# Mutating a helical minibinder against a DUF3081 protein

Target, a DUF3081 domain-containing protein from Gammaproteobacteria: MKNEIDSKFVLSVFEKMRQHGEKQEEKYVLGGLEAFTDFDGYTLFIEDALVKLRFGFHNQYDFEYAKEEHFEQFMKKMSAIDQNY

Starting minibinder, 93 residues: QPPPLSDIDAPFAVARVFALIAARLSDEQAERLDRLILEARRRARPNASARDRARAILRAIAEVDPGAVREMAERIGERDPNDPVYDFLRSIQ

Backbone model:
Amino acid sequence: MKNEIDSKFVLSVFEKMRQHGEKQEEKYVLGGLEAFTDFDGYTLFIEDALVKLRFGFHNQYDFEYAKEEHFEQFMKKMSAIDQNY
Amino acid sequence: QPPPLSDIDAPFAVARVFALIAARLSDEQAERLDRLILEARRRARPNASARDRARAILRAIAEVDPGAVREMAERIGERDPNDPVYDFLRSIQ
């Protein structure tokens, strides 16, 4: 998944989290993930305790994590949301 | 009368419109949109609300894909004409 993340996949998961997730102030929570935006909505964030995904709409993204195991678990949560909602 | 879209919710309206257009913008349109958004951010007043900043982003989208914001507004309004996102998006142009 690190070779290239499909923007459709990220945006699909984000919208499903907004639509089906629990709203907690400035974020939505679903499937062990949190989703939120920057101040004007141009940058999107999806995170769990160990992995942070920052997504810009022009194929710009950044993952922040310490171990590949954490990234793998995060991507499983992303995939589960995309598949189950 | 439903309340106006909040400053907390306005950025998510931007994300919804981006999700609509993500697959249909050409590389040239996406590059142009990025320049328009950077310009809009640079012009924003220091005290601009999240709603005002979201409006500026949505206007930039409308310059590049003129029907996108209206299309999303119509989808939302068909499901719930009282949804504050509907009024917010409709106010763009």
């Amino acid at each position: 998944m690190k070779n290239e993340i499909d923007s459709k996949f990220v945006l699909s998961v984000f919208e499903k989290m907004r639509q089906h997730g629990e709203k907690q102030e400035e974020k939505y929570v679903l499937g062990g993930l949190e989703a939120f935006t920057d101040f004007d909505g141009y940058t999107l964030f999806i995170e769990d305790a160990l992995v942070k995904l920052r997504f810009g709409f022009h194929n710009q993204y950044d993952f922040e994590y310490a171990k590949e195991e954490h990234f793998e678990q995060f991507m499983k949560k992303m995939s589960a949301i995309d598949q189950n909602y | 009368q439903p309340p106006p879209l909040s400053d907390i919710d306005a950025p998510f309206a931007v994300a919804r419109v981006f999700a609509l257009i993500a697959a249909r913008l050409s590389d040239e349109q996406a590059e142009r949109l990025d320049r328009l958004i950077l310009e809009a951010r640079r012009r924003a007043r220091p005290n601009a609300s999240a709603r005002d900043r979201a409006r500026a982003i949505l206007r930039a989208i409308a310059e590049v894909d003129p029907g996108a914001v209206r299309e999303m507004a119509e989808r939302i309004g068909e499901r719930d004409p009282n949804d504050p996102v509907y009024d917010f998006l409709r106010s763009i142009q």

The site combines a helical face of the target (Leu11, Phe14, Glu15, Arg18), an acidic and aromatic loop (Asp38 to Tyr42), and a patch around Phe57 and His58. Binder helix 1 lies across it, while helices 2 and 3 also reach the loop.

All structures and binding outcomes here are computed, not measured. Each candidate is compared with the parent sequence, the best design up to that point.

## Helices 1 and 2 across the site

Predicted affinity for the F12H candidate goes down. Binder Phe12, in helix 1, rests against target Phe14, Arg18, Glu26, Tyr28, Phe36 and Thr37. Histidine keeps only Phe14, Tyr28 and Thr37, and binder Asp9 loses its salt bridge to target Lys23. In this background, the smaller, more polar ring probably fills the pocket less well.

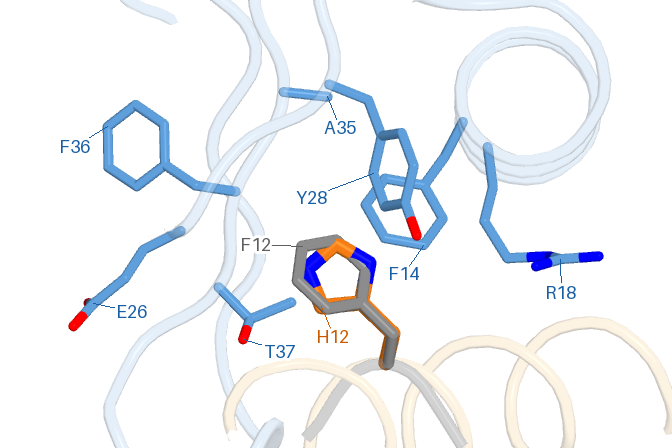
F12H, with the old side chain gray, the new one orange, and target residues including Phe14, Tyr28 and Thr37 blue. In every panel, a dashed line is a polar contact in that particular model; the text counts only contacts that most of the models share.

Where A30G is made, predicted affinity is roughly preserved. Binder Ala30, in helix 2, only grazes target His58, and glycine just brushes Phe57 and His58, so the methyl group seems to offer little here. The parent sequence stays.

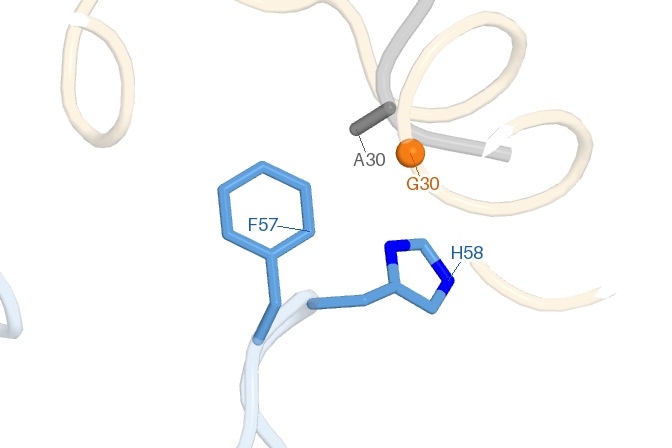
A30G beside target Phe57 and His58.

The binder is changed by V14Y, F18V, D34T and R41K. What follows for predicted binding is severe impairment. In the parent sequence, Val14 covers target Gly41, Phe18 meets target Tyr42 and Phe57, Asp34 hydrogen-bonds to that tyrosine, and Arg41 pairs with target Asp38 and Asp40. The candidate has no reliable placement, so the damage cannot be traced to one mutation.

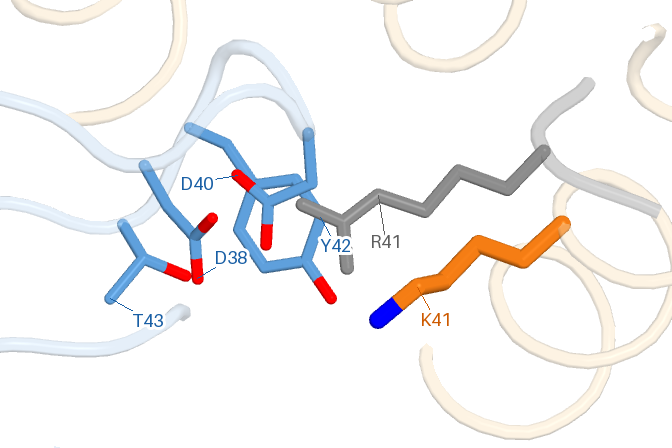
R41K with target Asp38, Asp40 and Tyr42.

Modelled affinity for the candidate with D9Y, F12L, A19K and I37H drops sharply. The mutations remove the charge that pairs with target Lys23, take the ring out of the target's Phe14 pocket, and put polar groups by target Leu11 and Tyr42. Any of these could matter, but the binding mode is too uncertain to tell.

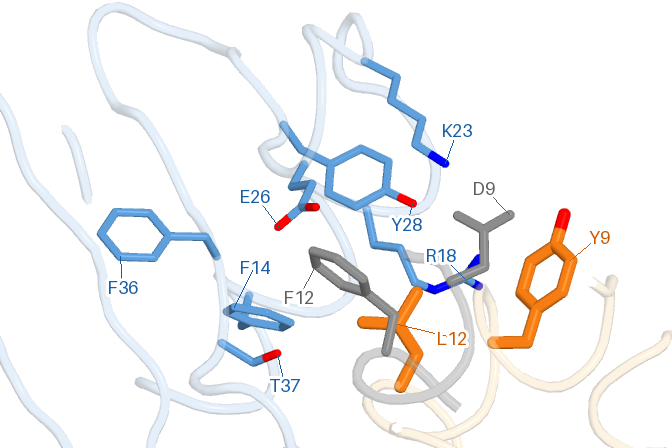
F12L and D9Y near target Phe14, Lys23 and Tyr28.

## The edges near target Glu26 and His58

Where I8P is made, predicted affinity climbs steeply. Binder Ile8 lies against target Glu26, which proline hardly reaches. Binder Pro11 and Val14 now meet target Asp40, and binder Phe18 meets target Gly56. Proline often suits the first turn of a helix, so it may help by seating helix 1 differently. This candidate becomes the parent sequence.

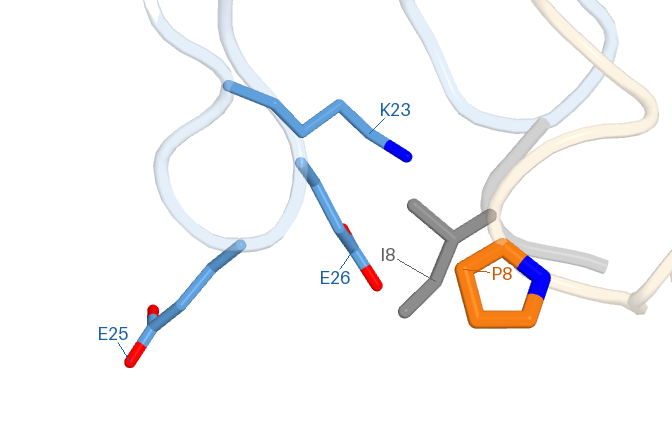
I8P beside target Lys23, Glu25 and Glu26.

The binder, now carrying Pro8, is changed by A30G. What follows is a large loss of predicted binding. In this parent sequence Ala30 sits against target Asn59, whereas glycine only skims His58. Binder Ala22 also loses its contact with target Phe55 and its backbone hydrogen bond to Asn59. A previously dispensable methyl group apparently matters once it is engaged.

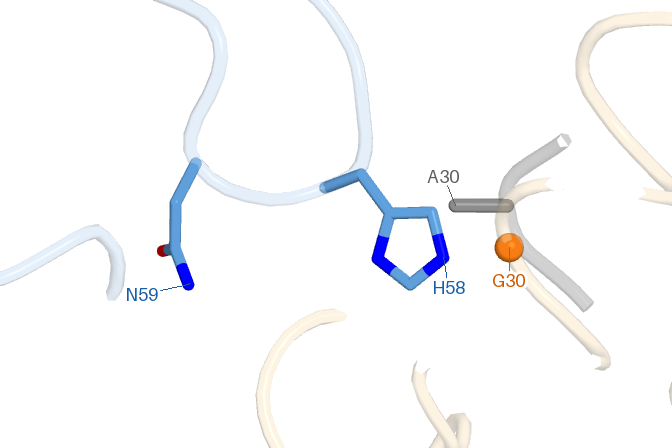
A30G with target His58 and Asn59.

## The middle of helix 1

Predicted affinity for the candidate with P8G, F12H, R16M and F18L goes up. Binder Arg16 sat close to target Arg18, a like charge, while Met16 lies against target Leu11, Phe14 and Arg18. Binder His12 keeps target Phe14, Tyr28 and Thr37, binder Leu18 meets target Tyr42 and Phe57, and binder Gly8 has no lasting contact.

The pose shifts: binder Asp9 switches its salt bridge from target Lys23 to Arg18, binder Ser6 hydrogen-bonds to that lysine, and binder Ala15 forms a backbone hydrogen bond with target Gly41. Relief of charge repulsion is a plausible contributor, though no mutation is isolated here. All four enter the parent sequence, including F12H, which was unfavorable alone.

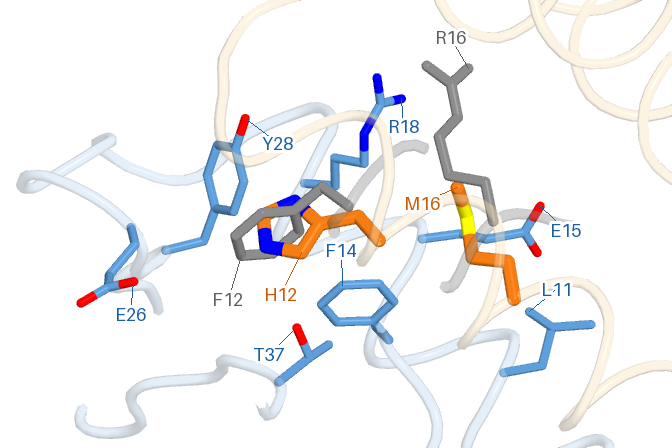
F12H and R16M among target Leu11, Phe14, Arg18 and Tyr28.

Where M16F is made, computed affinity slips. The ring keeps methionine's target partners, Leu11, Phe14 and Arg18, and adds Glu15. Wider contact does not help, perhaps because a rigid ring adapts less well than a flexible chain.

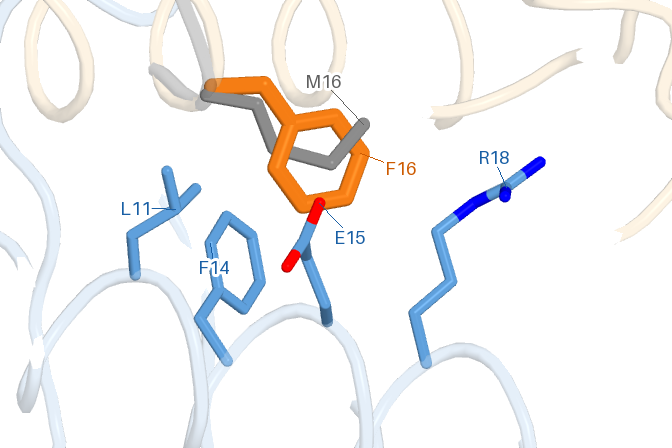
M16F against target Leu11, Phe14, Glu15 and Arg18.

The binder is changed by A19L, with essentially no net effect on predicted binding. Binder Ala19 touches target Leu11. Leucine also reaches target Ser7, Val10 and Phe55, with a backbone hydrogen bond to Ser7. There appears to be room for it, but the contacts do not explain why nothing is gained. Ala19 stays.

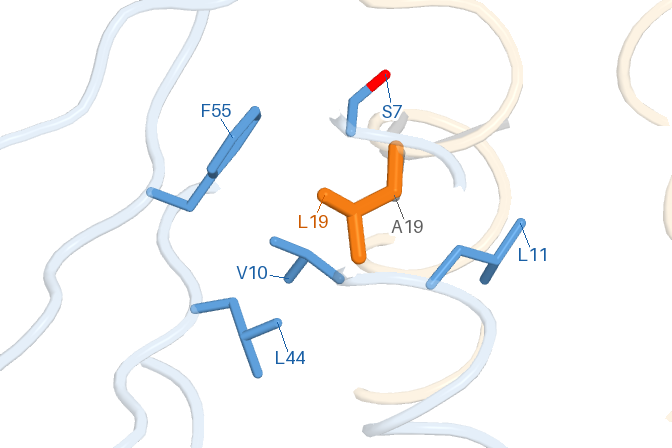
A19L among target Ser7, Val10, Leu11 and Phe55.

## Around target Gly41

Predicted affinity for the candidate with P11H, V14N, L18F and R75H falls a long way. Binder Pro11 and Val14 lay nonpolar side chains against target Asp40, and their replacements hydrogen-bond to the backbone of target Phe39 and Asp40, respectively. Binder Phe18 keeps leucine's partners. In helix 4, His75 loses arginine's contact with target Leu11 and salt bridge to Glu15, while binder Arg41 releases target Asp38. The new hydrogen bonds seem not to repay these losses.

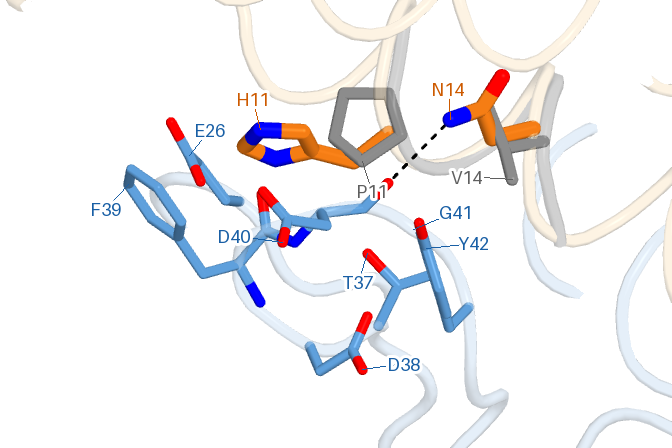
P11H and V14N along target Phe39, Asp40 and Gly41.

Where A15F, A19E, A22R and A30F are made, modelled affinity plunges. These binder alanines sit against target Gly41, Leu11, the Phe55 and Phe57 pair, and His58, respectively. No dependable complex emerges, so crowding near Gly41 and charge against hydrophobic surfaces are only possible causes.

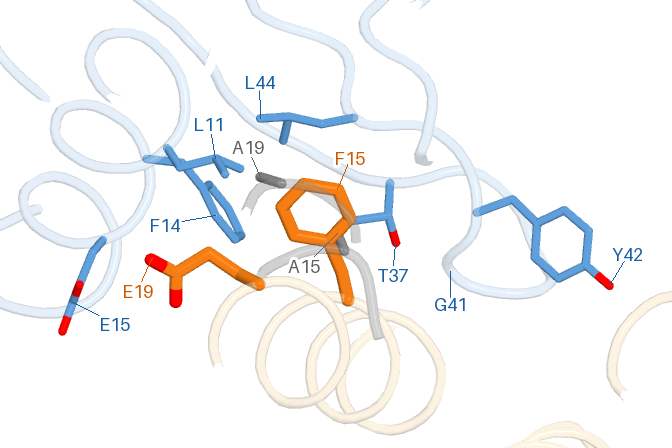
A15F and A19E near target Leu11, Phe14 and Gly41.

The binder is changed by L18F, A30G, A48L and A60L, and predicted binding is impaired. Binder Phe18 keeps target Tyr42 and Phe57 and adds Gly41, while binder Gly30 trades packing against target His58 for a backbone hydrogen bond. Binder positions 48 and 60 make no steady target contact before or after. The links from binder Ser6 and Asp9 to target Lys23 and Arg18 give way to an Asp9 bridge with Lys23. No single cause can be separated out.

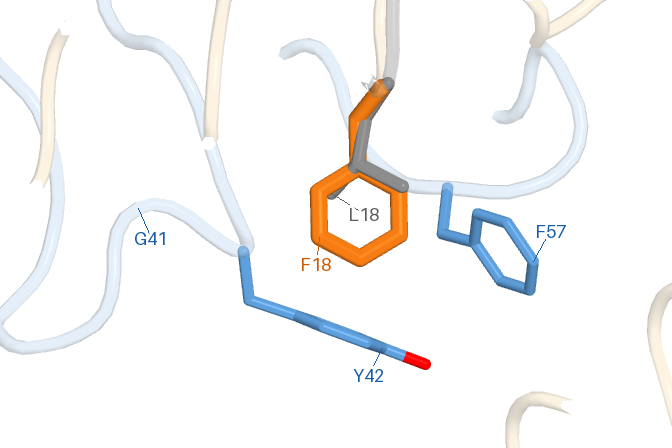
L18F beside target Gly41, Tyr42 and Phe57.

## The target's helical face and acidic loop

Predicted affinity for the M16Y candidate goes down sharply. Tyrosine retains methionine's partners, adds target Glu15 and hydrogen-bonds to target Arg18. As with phenylalanine, a ring may fit poorly here, although the contacts do not account for the size of the loss.

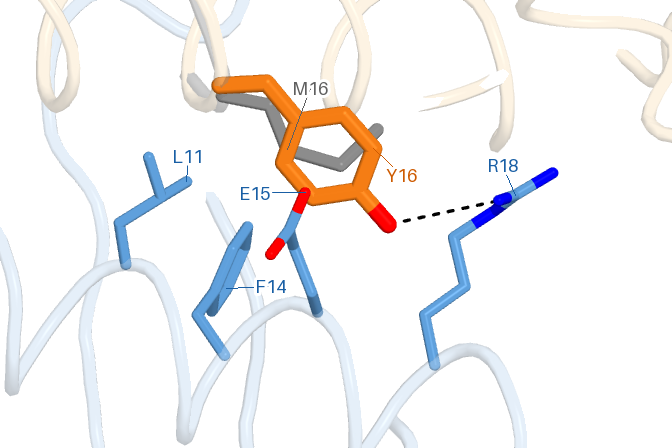
M16Y with target Leu11, Phe14, Glu15 and Arg18.

Where P11E, A56E, M72A and R75P are made, expected affinity drops steeply. The binder cannot be placed with confidence. Glutamate at binder position 11 could repel target Asp40, and Pro75 removes the charge paired with target Glu15 and may distort helix 4. Binder Ala56 and Met72 had little or no target contact to lose.

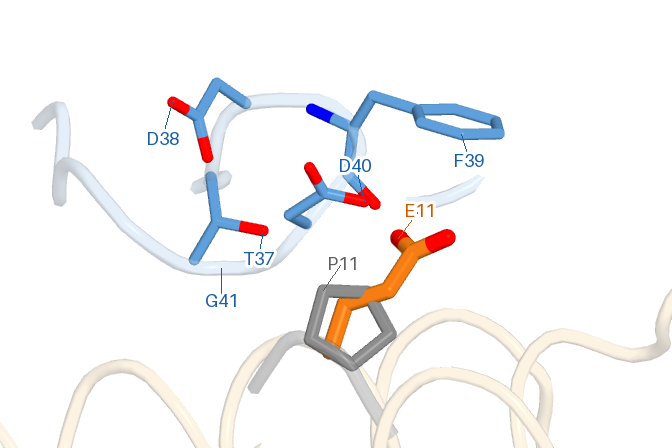
P11E near target Asp38, Phe39 and Asp40.

The binder is changed by L20F, leaving predicted binding about level. Either side chain reaches target Leu11 from helix 1, and binder Arg79 exchanges a hydrogen bond to target Gln19 for a salt bridge to Glu15. Both hydrophobic residues seem adequate, and Leu20 stays.

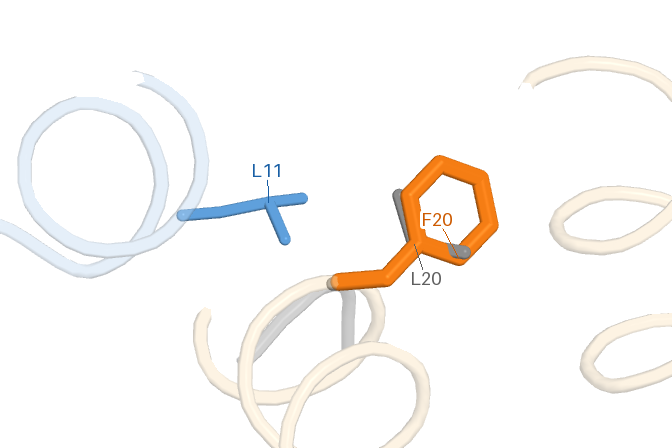
L20F beside target Leu11.

Computed affinity for the M16A candidate goes down. Alanine scarcely reaches target Leu11 and Phe14, which methionine covers, and binder Asp9 loses its salt bridge to target Arg18. Taken with the aromatic candidates, this suggests that the position needs both length and flexibility.

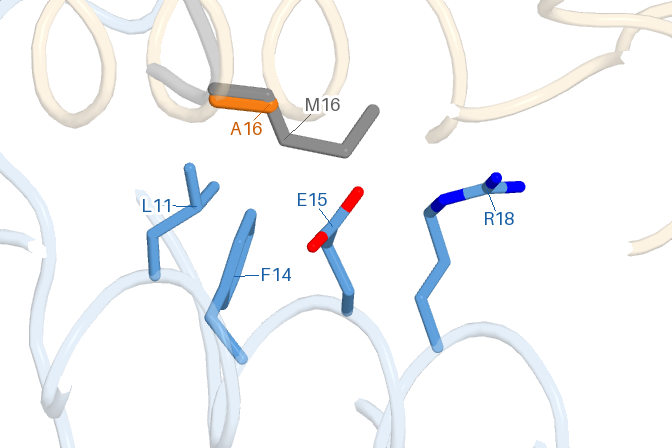
M16A with target Leu11, Phe14 and Arg18.

## Target Tyr42 and its neighbors

Where L18V is made, predicted affinity slips. Binder Leu18 spans target Tyr42 and Phe57, but valine reaches only Phe57, and binder Ala15 no longer nestles against target Gly41. The shorter, beta-branched side chain probably leaves this aromatic patch underfilled.

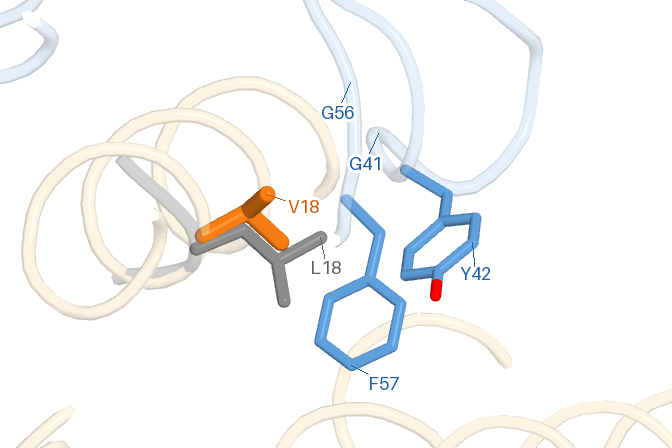
L18V with target Tyr42 and Phe57.

The binder is changed by P11L, V14M, A23K and D34E. What follows for modelled binding is heavy impairment. Binder Leu11 extends to target Gly41, binder Met14 trades target Asp40 for Tyr42, and binder Lys23 remains peripheral. Binder Glu34 hydrogen-bonds to target His58 instead of Tyr42, and binder Arg41 loses its bridge to target Asp38. Together, the longer side chains may disturb the fit around the loop.

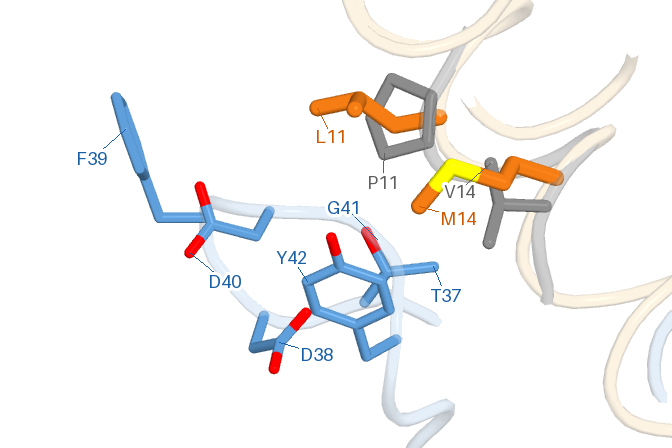
P11L and V14M along target Asp40, Gly41 and Tyr42.

## The whole interface

The best design carries I8G (by way of proline), F12H, R16M and F18L. Its predicted binding is far better than that of the start, and its interface is confidently modelled.

Final sequence: QPPPLSDGDAPHAVAMVLALIAARLSDEQAERLDRLILEARRRARPNASARDRARAILRAIAEVDPGAVREMAERIGERDPNDPVYDFLRSIQ

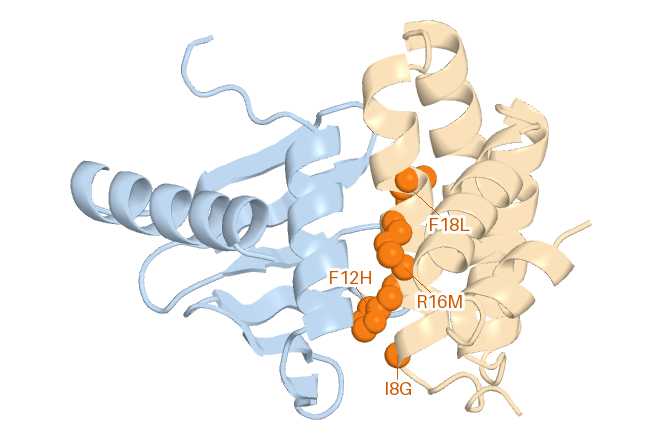
The final complex, with the target pale blue, the binder pale orange, and side chains that differ from the start as orange spheres.

The predictions favor a binder helix 1 with closely fitted hydrophobic side chains. Flexible, uncharged Met16 suits target Leu11, Phe14 and Arg18 better than alanine or the aromatics tried, and position 18 needs enough reach, as with leucine, for both target Tyr42 and Phe57. A ring at position 12 occupies the target's Phe14 and Tyr28 pocket, with histidine accepted only alongside other mutations. Positions 19 and 20 tolerate larger hydrophobic residues without gain.

Around this core, the favored binder keeps compact Pro11, Val14 and Ala15 against the target loop, and Ala30 by target His58. Its polar partners include Asp34 for target Tyr42, Arg41 for target Asp38 and Asp40, Arg75 for target Glu15, and Asp9 for target Arg18, though none is tested alone. On the evidence of combined mutations, the predictions favor avoiding extra bulk or negative charge against the acidic loop, positive charge beside target Arg18, and charged replacements for the alanines facing target Leu11, Phe55 and Phe57.